Interviewer: How does a binder grip a site where long, flexible, positively charged side chains surround small residues and exposed backbone? That is the problem posed by this C_GCAxxG_C_C family protein from Verrucomicrobiota.

The target sequence is: MNKVEMAVASFRKPYSCAQTVYAAFAPIDAQKLDLMQQNSGGRAPEGACGALYAAMCLVPQNAEQIKKEFAERAGDFRCTEIKRNHKTPCEDCVRIASELVNKYSK

The starting minibinder, 84 residues long, is: MDYEEFKERVYRRIREKYPDKASNPKYQQVIDDYLEIGFDGGEMSEPLKEDFVEEMGKLDPESAKEMSEGVFREFERAMRELNQ

In silico complex, binder last:
């Protein structure tokens, strides 16, 4: 199972969207789990999706490009706008963010 | 924690008080969207609650505050029950 498939499979079992994306690509400890949780549920800066937040943390050198491409694919970068205007499920946001980490960390 | 069980617990109480609205697809869409975001964070933040009240107001301004506060109470109750 590739890292994108592992992230999607672990979403809500038990991880939040941010925890899920981060844990698929990097070692995660109690402090990192807590940081990702604090940035889940629309609480990331600017109201950003937690999955996107985690991806930007994982690949900071390409964070702006990741944010741009995430918004193009999910419809917006903010959780409430994604749901309200574009109807992209949270599972798909996890998939998109994970694919972008994979693309930009090579 | 099981999101589908969480959602059913919230809806059980909302259906009791607001049966017509709870069965209305427009209300369901707003409630479902915001329950998913809040569940992911483990709580509904104050900005998320404000956005929810605004969306509920677009459907029925008269009942929006009361019904939204009901949803927030049932969210918190369901989270407590499932975390025990």
């Amino acid at each position: 199972m590739n890292k994108v498939e592992m992230a999607v499979a672990s979403f809500r079992k038990p991880y939040s969207c941010a925890q899920t994306v981060y844990a698929a690509f990097a070692p995660i400890d109690a402090q990192k789990l807590d940081l990702m949780q604090q940035n889940s549920g629309g609480r990331a800066p600017e109201g950003a999706c937690g999955a996107l937040y985690a991806a930007m943390c994982l690949v900071p050198q390409n964070a702006e490009q990741i944010k741009k491409e995430f918004a193009e694919r999910a419809g917006d970068f903010r959780c409430t706008e994604i749901k309200r205007n574009h109807k992209t499920p949270c599972e798909d946001c996890v998939r998109i963010a994970s694919e972008l980490v994979n693309k930009y960390s090579k | 924690m099981d999101y589908e069980e969480f959602k059913e617990r919230v809806y059980r109480r909302i259906r009791e008080k607001y049966p017509d609205k709870a069965s209305n697809p427009k209300y369901q869409q707003v409630i479902d969207d915001y329950l998913e975001i809040g569940f992911d964070g483990g709580e509904m933040s104050e900005p998320l609650k404000e956005d929810f009240v605004e969306e509920m107001g677009k459907l029925d301004p008269e009942s929006a505050k009361e019904m939204s506060e009901g949803v927030f109470r049932e969210f918190e109750r369901a989270m407590r029950e499932l975390n025990q």

Designer: The binder meets the site mainly with its second helix and the loop after it, facing the target's Arg12, Arg43 and Lys83. All structures and binding outcomes here are computed by a prediction model, not measured.

Interviewer: Were the binder to carry tyrosine 3 to tryptophan and aspartate 40 to glutamate, how would it fare?

Designer: Likely on par with the start, which we keep. Either ring at position 3, in the first helix, rests against the target's Arg12. In the second helix, the longer Glu40 gives up contact with the target's Ser16 and Gly41 but reaches Phe11 and forms a salt bridge with Arg12. The gains and losses may cancel.

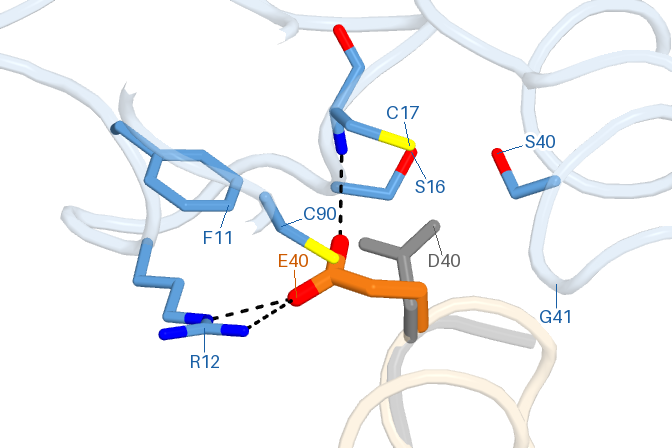
Aspartate 40 to glutamate near the target's Phe11, Arg12, Ser16 and Cys17, with the old side chain gray, the new one orange and target residues blue. Each close-up shows one of several predicted models, with close polar atoms joined by dashes; the description keeps to bonds found in a majority of the models.

Interviewer: Verdict on aspartate 40 to arginine with glutamate 43 to histidine?

Designer: Predicted to be detrimental, with no reliable bound arrangement. Asp40 hydrogen-bonds to the target's backbone at Cys17 and Gly41, and the loop residue Glu43 pairs with the target's Arg43. Removing both acids and adding a positive charge probably suits this basic site poorly.

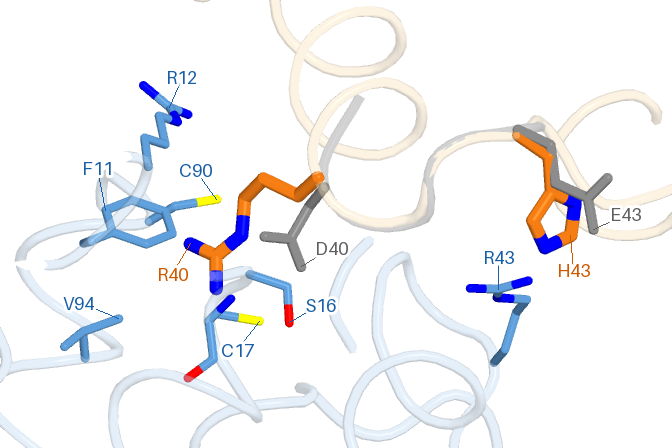
Aspartate 40 to arginine and glutamate 43 to histidine, overlaid on the earlier pose near the target's Arg12, Cys17 and Arg43.

Interviewer: Is the mutant with asparagine 24 to serine and arginine 77 to glutamate a stronger binder?

Designer: No, it is predicted to be equivalent. Position 24 lies in a loop and position 77 in the fourth helix, and neither keeps steady contact with the target before or after.

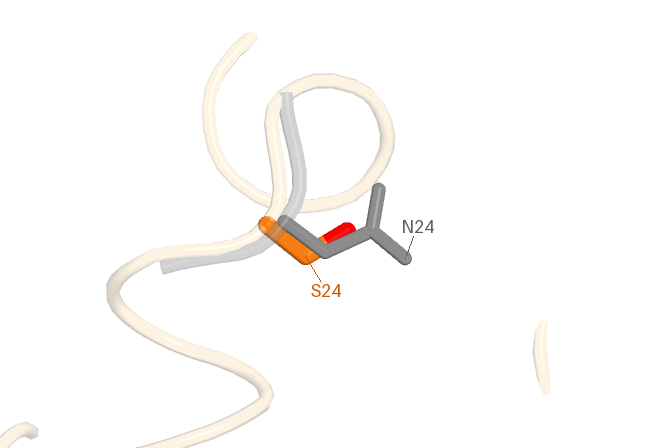
Asparagine 24 to serine, with no target residue near enough to draw.

Interviewer: How would glutamine 29 to tryptophan with glutamate 36 to valine fare?

Designer: Likely worse, and the model cannot place the binder with confidence. Both sit in the second helix. Gln29 only grazes the target's Lys87, whereas Glu36 forms salt bridges with Arg12 and Lys83 and touches Cys90. Valine cannot pair with those charges, so I suspect that swap, though the tryptophan could contribute.

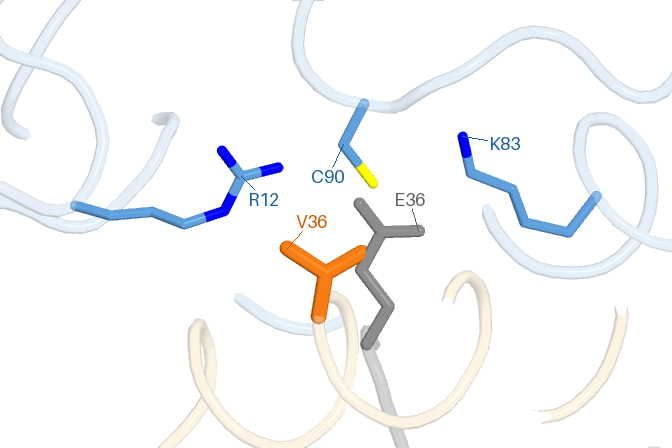
Glutamate 36 to valine near the target's Arg12, Lys83 and Cys90.

Interviewer: Verdict on glutamate 43 to glutamine alone?

Designer: Neutral in the prediction. The salt bridge to the target's Arg43 goes, but the similarly shaped glutamine still lies against that arginine. A charge at this loop position appears dispensable.

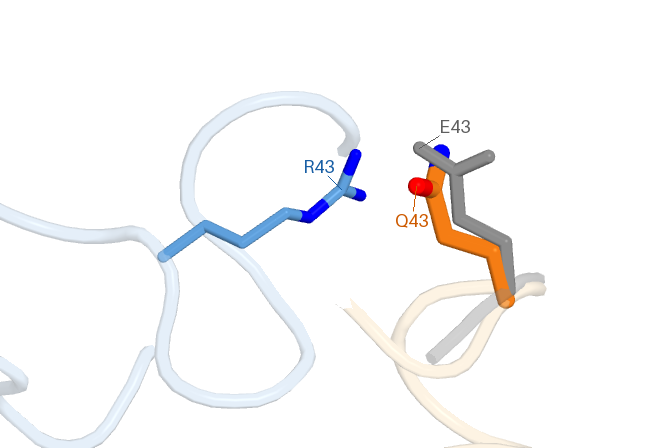
Glutamate 43 to glutamine beside the target's Arg43.

Interviewer: Does isoleucine 37 to methionine make a stronger binder?

Designer: Yes, it is predicted to be stronger, and becomes the best design so far. Both side chains reach from the second helix to the target's Gly41, Cys79, Thr80 and Lys83, but the unbranched, flexible methionine may fit there more comfortably.

The neighbors shift too. The binder's Asp40 gains a salt bridge to Arg12 while losing hydrogen bonds with Cys17 and Gln37. Gln29 now touches the target's His86, Glu43 lies along Arg43, and Glu36 leaves Cys90.

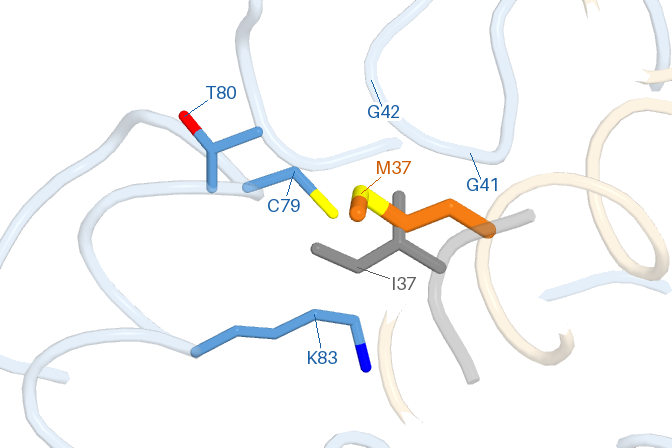
Isoleucine 37 to methionine among the target's Gly41, Cys79, Thr80 and Lys83.

Interviewer: Were that design to carry phenylalanine 39 to tyrosine and glycine 41 to alanine, what then?

Designer: Likely better, so both swaps join Met37 in the best design so far. Tyr39 leans on the target's Arg12, as phenylalanine did. Ala41 keeps the backbone hydrogen bond to the target's Arg43 and now packs against it too, while the binder's Asp2 comes to touch Lys13. Alanine also tends to steady a helix more than glycine does, but the credit cannot be divided between the swaps.

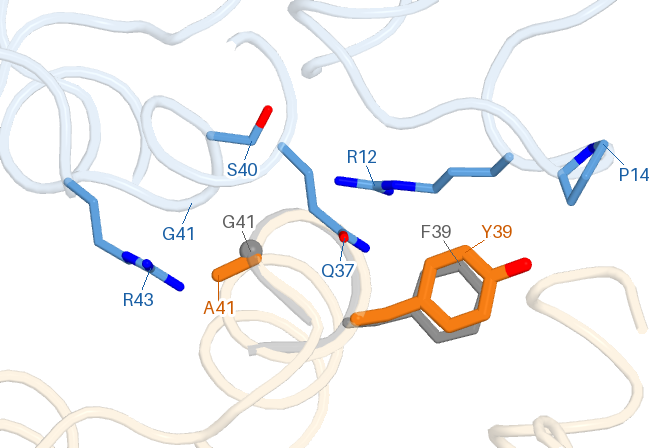
Glycine 41 to alanine and phenylalanine 39 to tyrosine near the target's Arg12, Pro14 and Arg43.

Interviewer: Verdict on aspartate 33 to proline with leucine 48 to phenylalanine?

Designer: Detrimental, the model predicts. Pro33 still touches the target's Lys83. In the third helix, Leu48 had no stable partner, whereas Phe48 reaches the target's Gly41, Gly42 and Thr80. The binder's Asp51 also pairs with Arg84, though Gln29 loses His86. Proline lacks the backbone hydrogen a helix needs, so strain in the second helix may outweigh the added contacts.

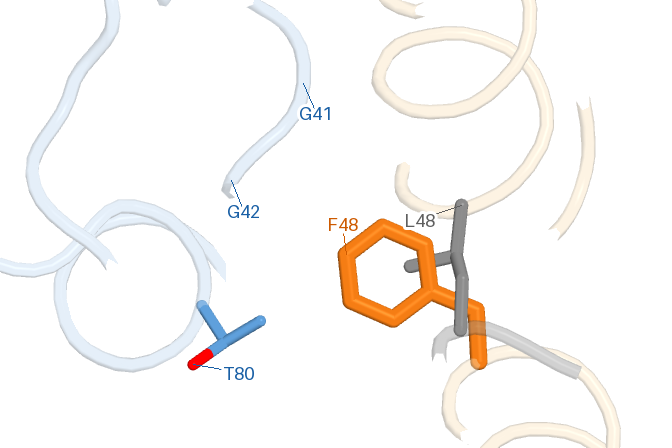
Leucine 48 to phenylalanine near the target's Gly41, Gly42 and Thr80.

Interviewer: Is the mutant with glutamate 36 to tyrosine and glutamate 43 to aspartate a stronger binder?

Designer: No, it is predicted to be far weaker, with no dependable placement on the target. Tyrosine cannot reproduce the salt bridges from Glu36 to Arg12 and Lys83. Aspartate shortens the reach toward the target's Arg43, but glutamine was tolerated there, so position 36 seems the likelier cause.

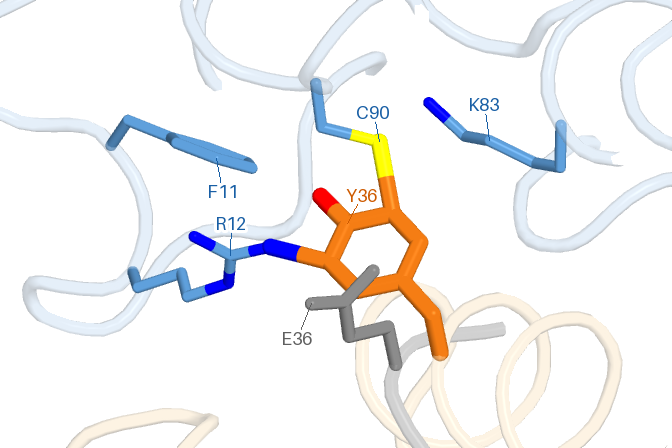
Glutamate 36 to tyrosine near the target's Phe11, Arg12, Lys83 and Cys90.

Interviewer: How would glutamate 36 to phenylalanine with aspartate 40 to methionine fare?

Designer: Likely far worse, and the binding geometry becomes uncertain. These acids sit a helical turn apart, and both pair with the target's Arg12. Nonpolar replacements would leave that charge without either partner.

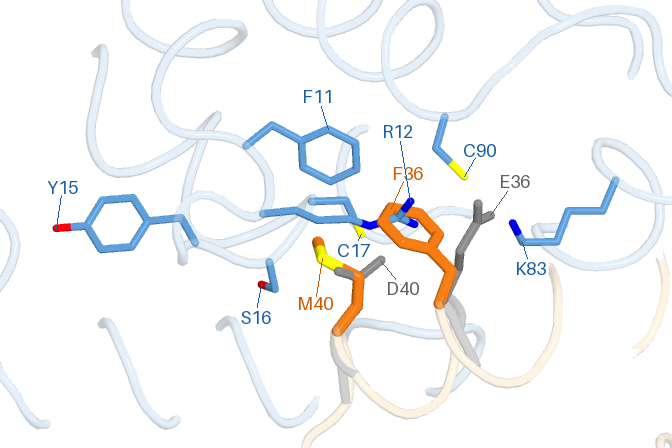
Aspartate 40 to methionine and glutamate 36 to phenylalanine, overlaid on the earlier pose near the target's Arg12, Ser16 and Lys83.

Interviewer: Verdict on aspartate 33 to glutamate with aspartate 40 to glutamate?

Designer: Predicted to be strongly detrimental, with no convincing complex. Asp33 touches the target's Lys83, and Asp40 contacts Arg12 and Ser16. The charges are unchanged, so length may matter. Yet Glu40 was tolerated in an earlier mutant, so the cause could be Glu33, the combination, or the swaps adopted since. The contacts don't settle it.

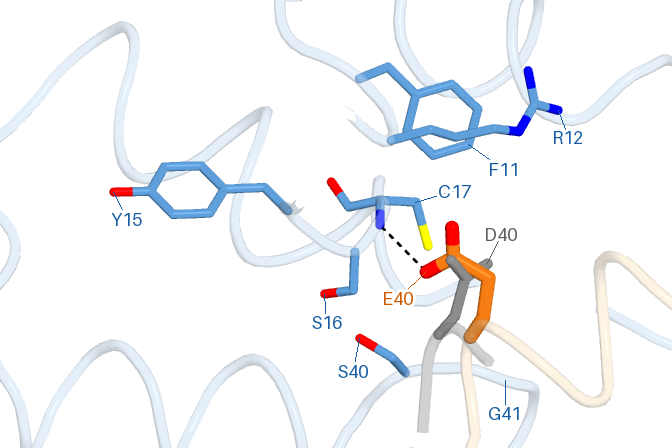
Aspartate 40 to glutamate near the target's Arg12, Ser16 and Cys17.

Interviewer: Do aspartate 2 to threonine and tyrosine 39 to tryptophan make a stronger binder?

Designer: No, a weaker one by prediction. Near the start of the chain, Thr2 still touches the target's Lys13. Trp39 stays on Arg12 and adds packing against Pro14 and a hydrogen bond to its backbone. These contacts don't explain the decline, though losing an acid beside a lysine might play a part.

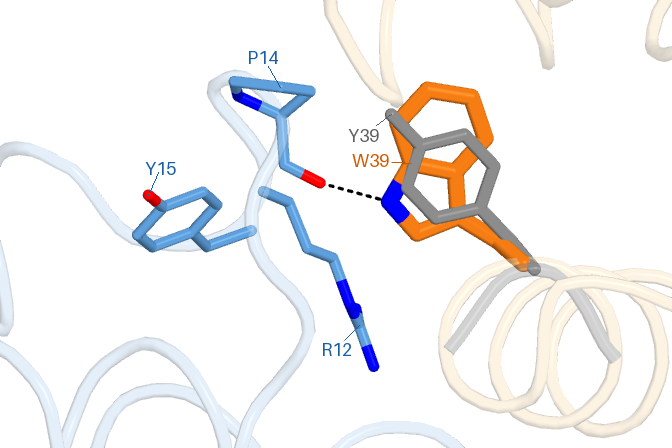
Tyrosine 39 to tryptophan near the target's Arg12, Pro14 and Tyr15.

Interviewer: Were the binder to carry only glutamate 36 to leucine, how would it fare?

Designer: Likely far worse than the best design so far, and no trustworthy pose emerges. This mutant isolates position 36. Leucine suits a helix and offers similar bulk, but cannot form salt bridges with the target's Arg12 and Lys83, which suggests the carboxylate is what matters.

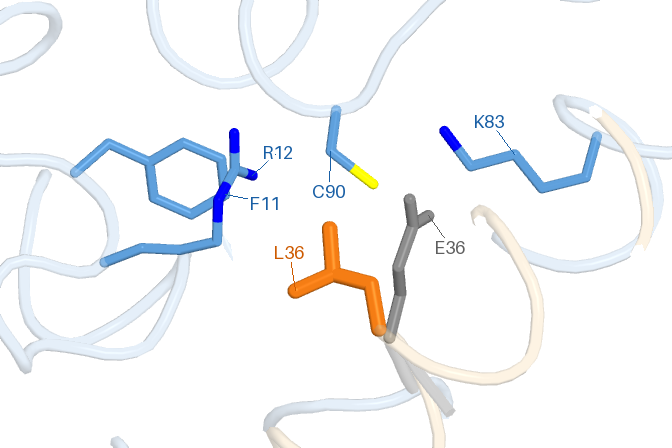
Glutamate 36 to leucine near the target's Phe11, Arg12, Lys83 and Cys90.

Interviewer: Verdict on aspartate 2 to threonine with glutamate 36 to lysine?

Designer: Strongly detrimental in the model, which cannot dock it reliably. Lysine would put a positive charge between the target's Arg12 and Lys83, turning attraction into repulsion. The earlier mutant with Thr2 kept its pose and its Lys13 contact, so Lys36 is the main suspect.

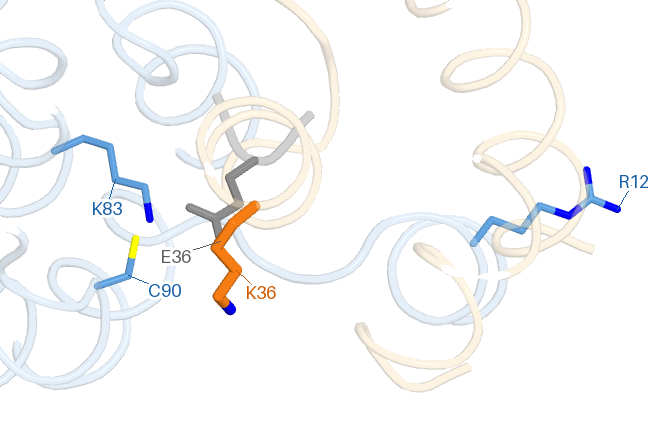
Glutamate 36 to lysine near the target's Arg12, Lys83 and Cys90.

Interviewer: Is the mutant with glutamate 43 to tyrosine and leucine 48 to glutamate a stronger binder?

Designer: Yes, it is predicted to be far stronger, and becomes the best design so far. Tyr43 gives up the salt bridge to the target's Arg43 but packs against it and hydrogen-bonds to it, including through the binder's backbone. Glu48 supplies a salt bridge to that same arginine from the third helix, where leucine had no lasting contact. Gln29 loses the target's His86.

Arginine's flat, charged end suits both an aromatic ring and a carboxylate, so the swaps may cooperate, but neither appears alone.

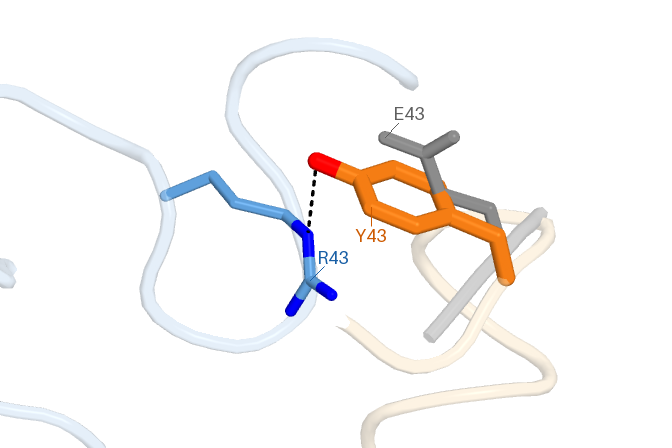
Glutamate 43 to tyrosine beside the target's Arg43.

Interviewer: How would that design fare with aspartate 40 to arginine and glutamate 48 to aspartate?

Designer: Likely far worse, with no well-defined binding mode. Arg40 would face the target's Arg12 with a like charge, and the shorter Asp48 might not reach Arg43. Either could be responsible.

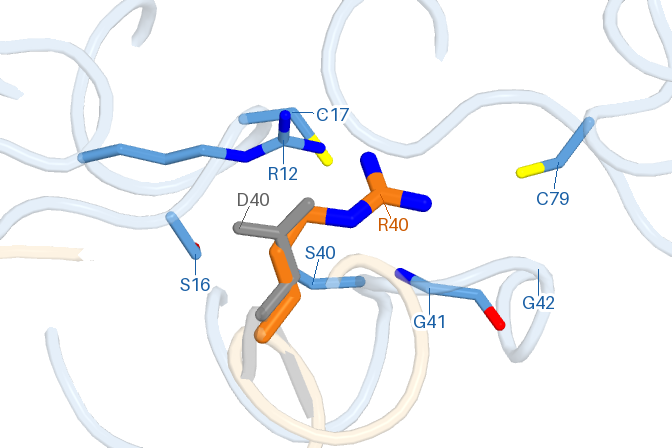
Aspartate 40 to arginine, overlaid on the earlier pose near the target's Arg12, Ser16 and Cys17.

Interviewer: Which design comes out best overall?

Designer: The one carrying Met37, Tyr39, Ala41, Tyr43 and Glu48. It is predicted to bind far better than the start, with a confidently modelled interface.

Its sequence is: MDYEEFKERVYRRIREKYPDKASNPKYQQVIDDYLEMGYDAGYMSEPEKEDFVEEMGKLDPESAKEMSEGVFREFERAMRELNQ

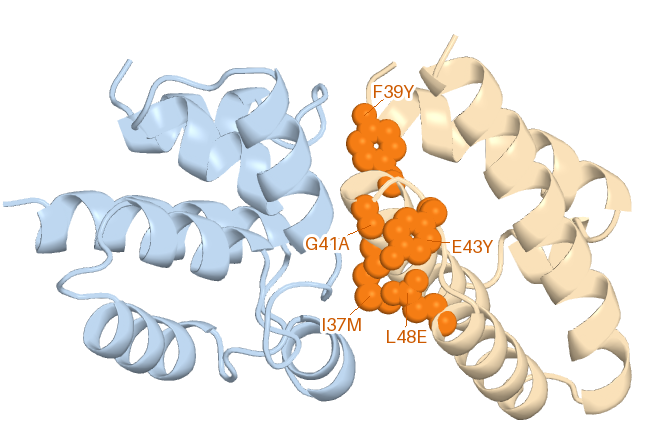
The final complex, with the target pale blue, the binder pale orange and side chains that differ from the start as orange spheres.

Interviewer: So what does this target want from a binder?

Designer: The predictions favor acids placed against its positive charges, with packing alongside. The clearest case is Glu36, between the target's Arg12 and Lys83. Asp40 also pairs with Arg12, and the aromatic Tyr3 and Tyr39 rest against it. Position 37 favors flexible, nonpolar methionine on the target's Gly41, Cys79, Thr80 and Lys83. Around the target's Arg43, the favored combination is a small Ala41, an aromatic Tyr43 and an acidic Glu48. At the edges, Asp2 and Asp33 touch Lys13 and Lys83.

The predictions argue against nonpolar, aromatic or positive side chains at position 36. Less certainly, since these came with other swaps, they disfavor arginine or methionine at 40 and proline within the second helix. Larger rings at 39 or 48 add contacts, yet the mutants carrying them are predicted to bind less well, so extra contact alone is a poor guide.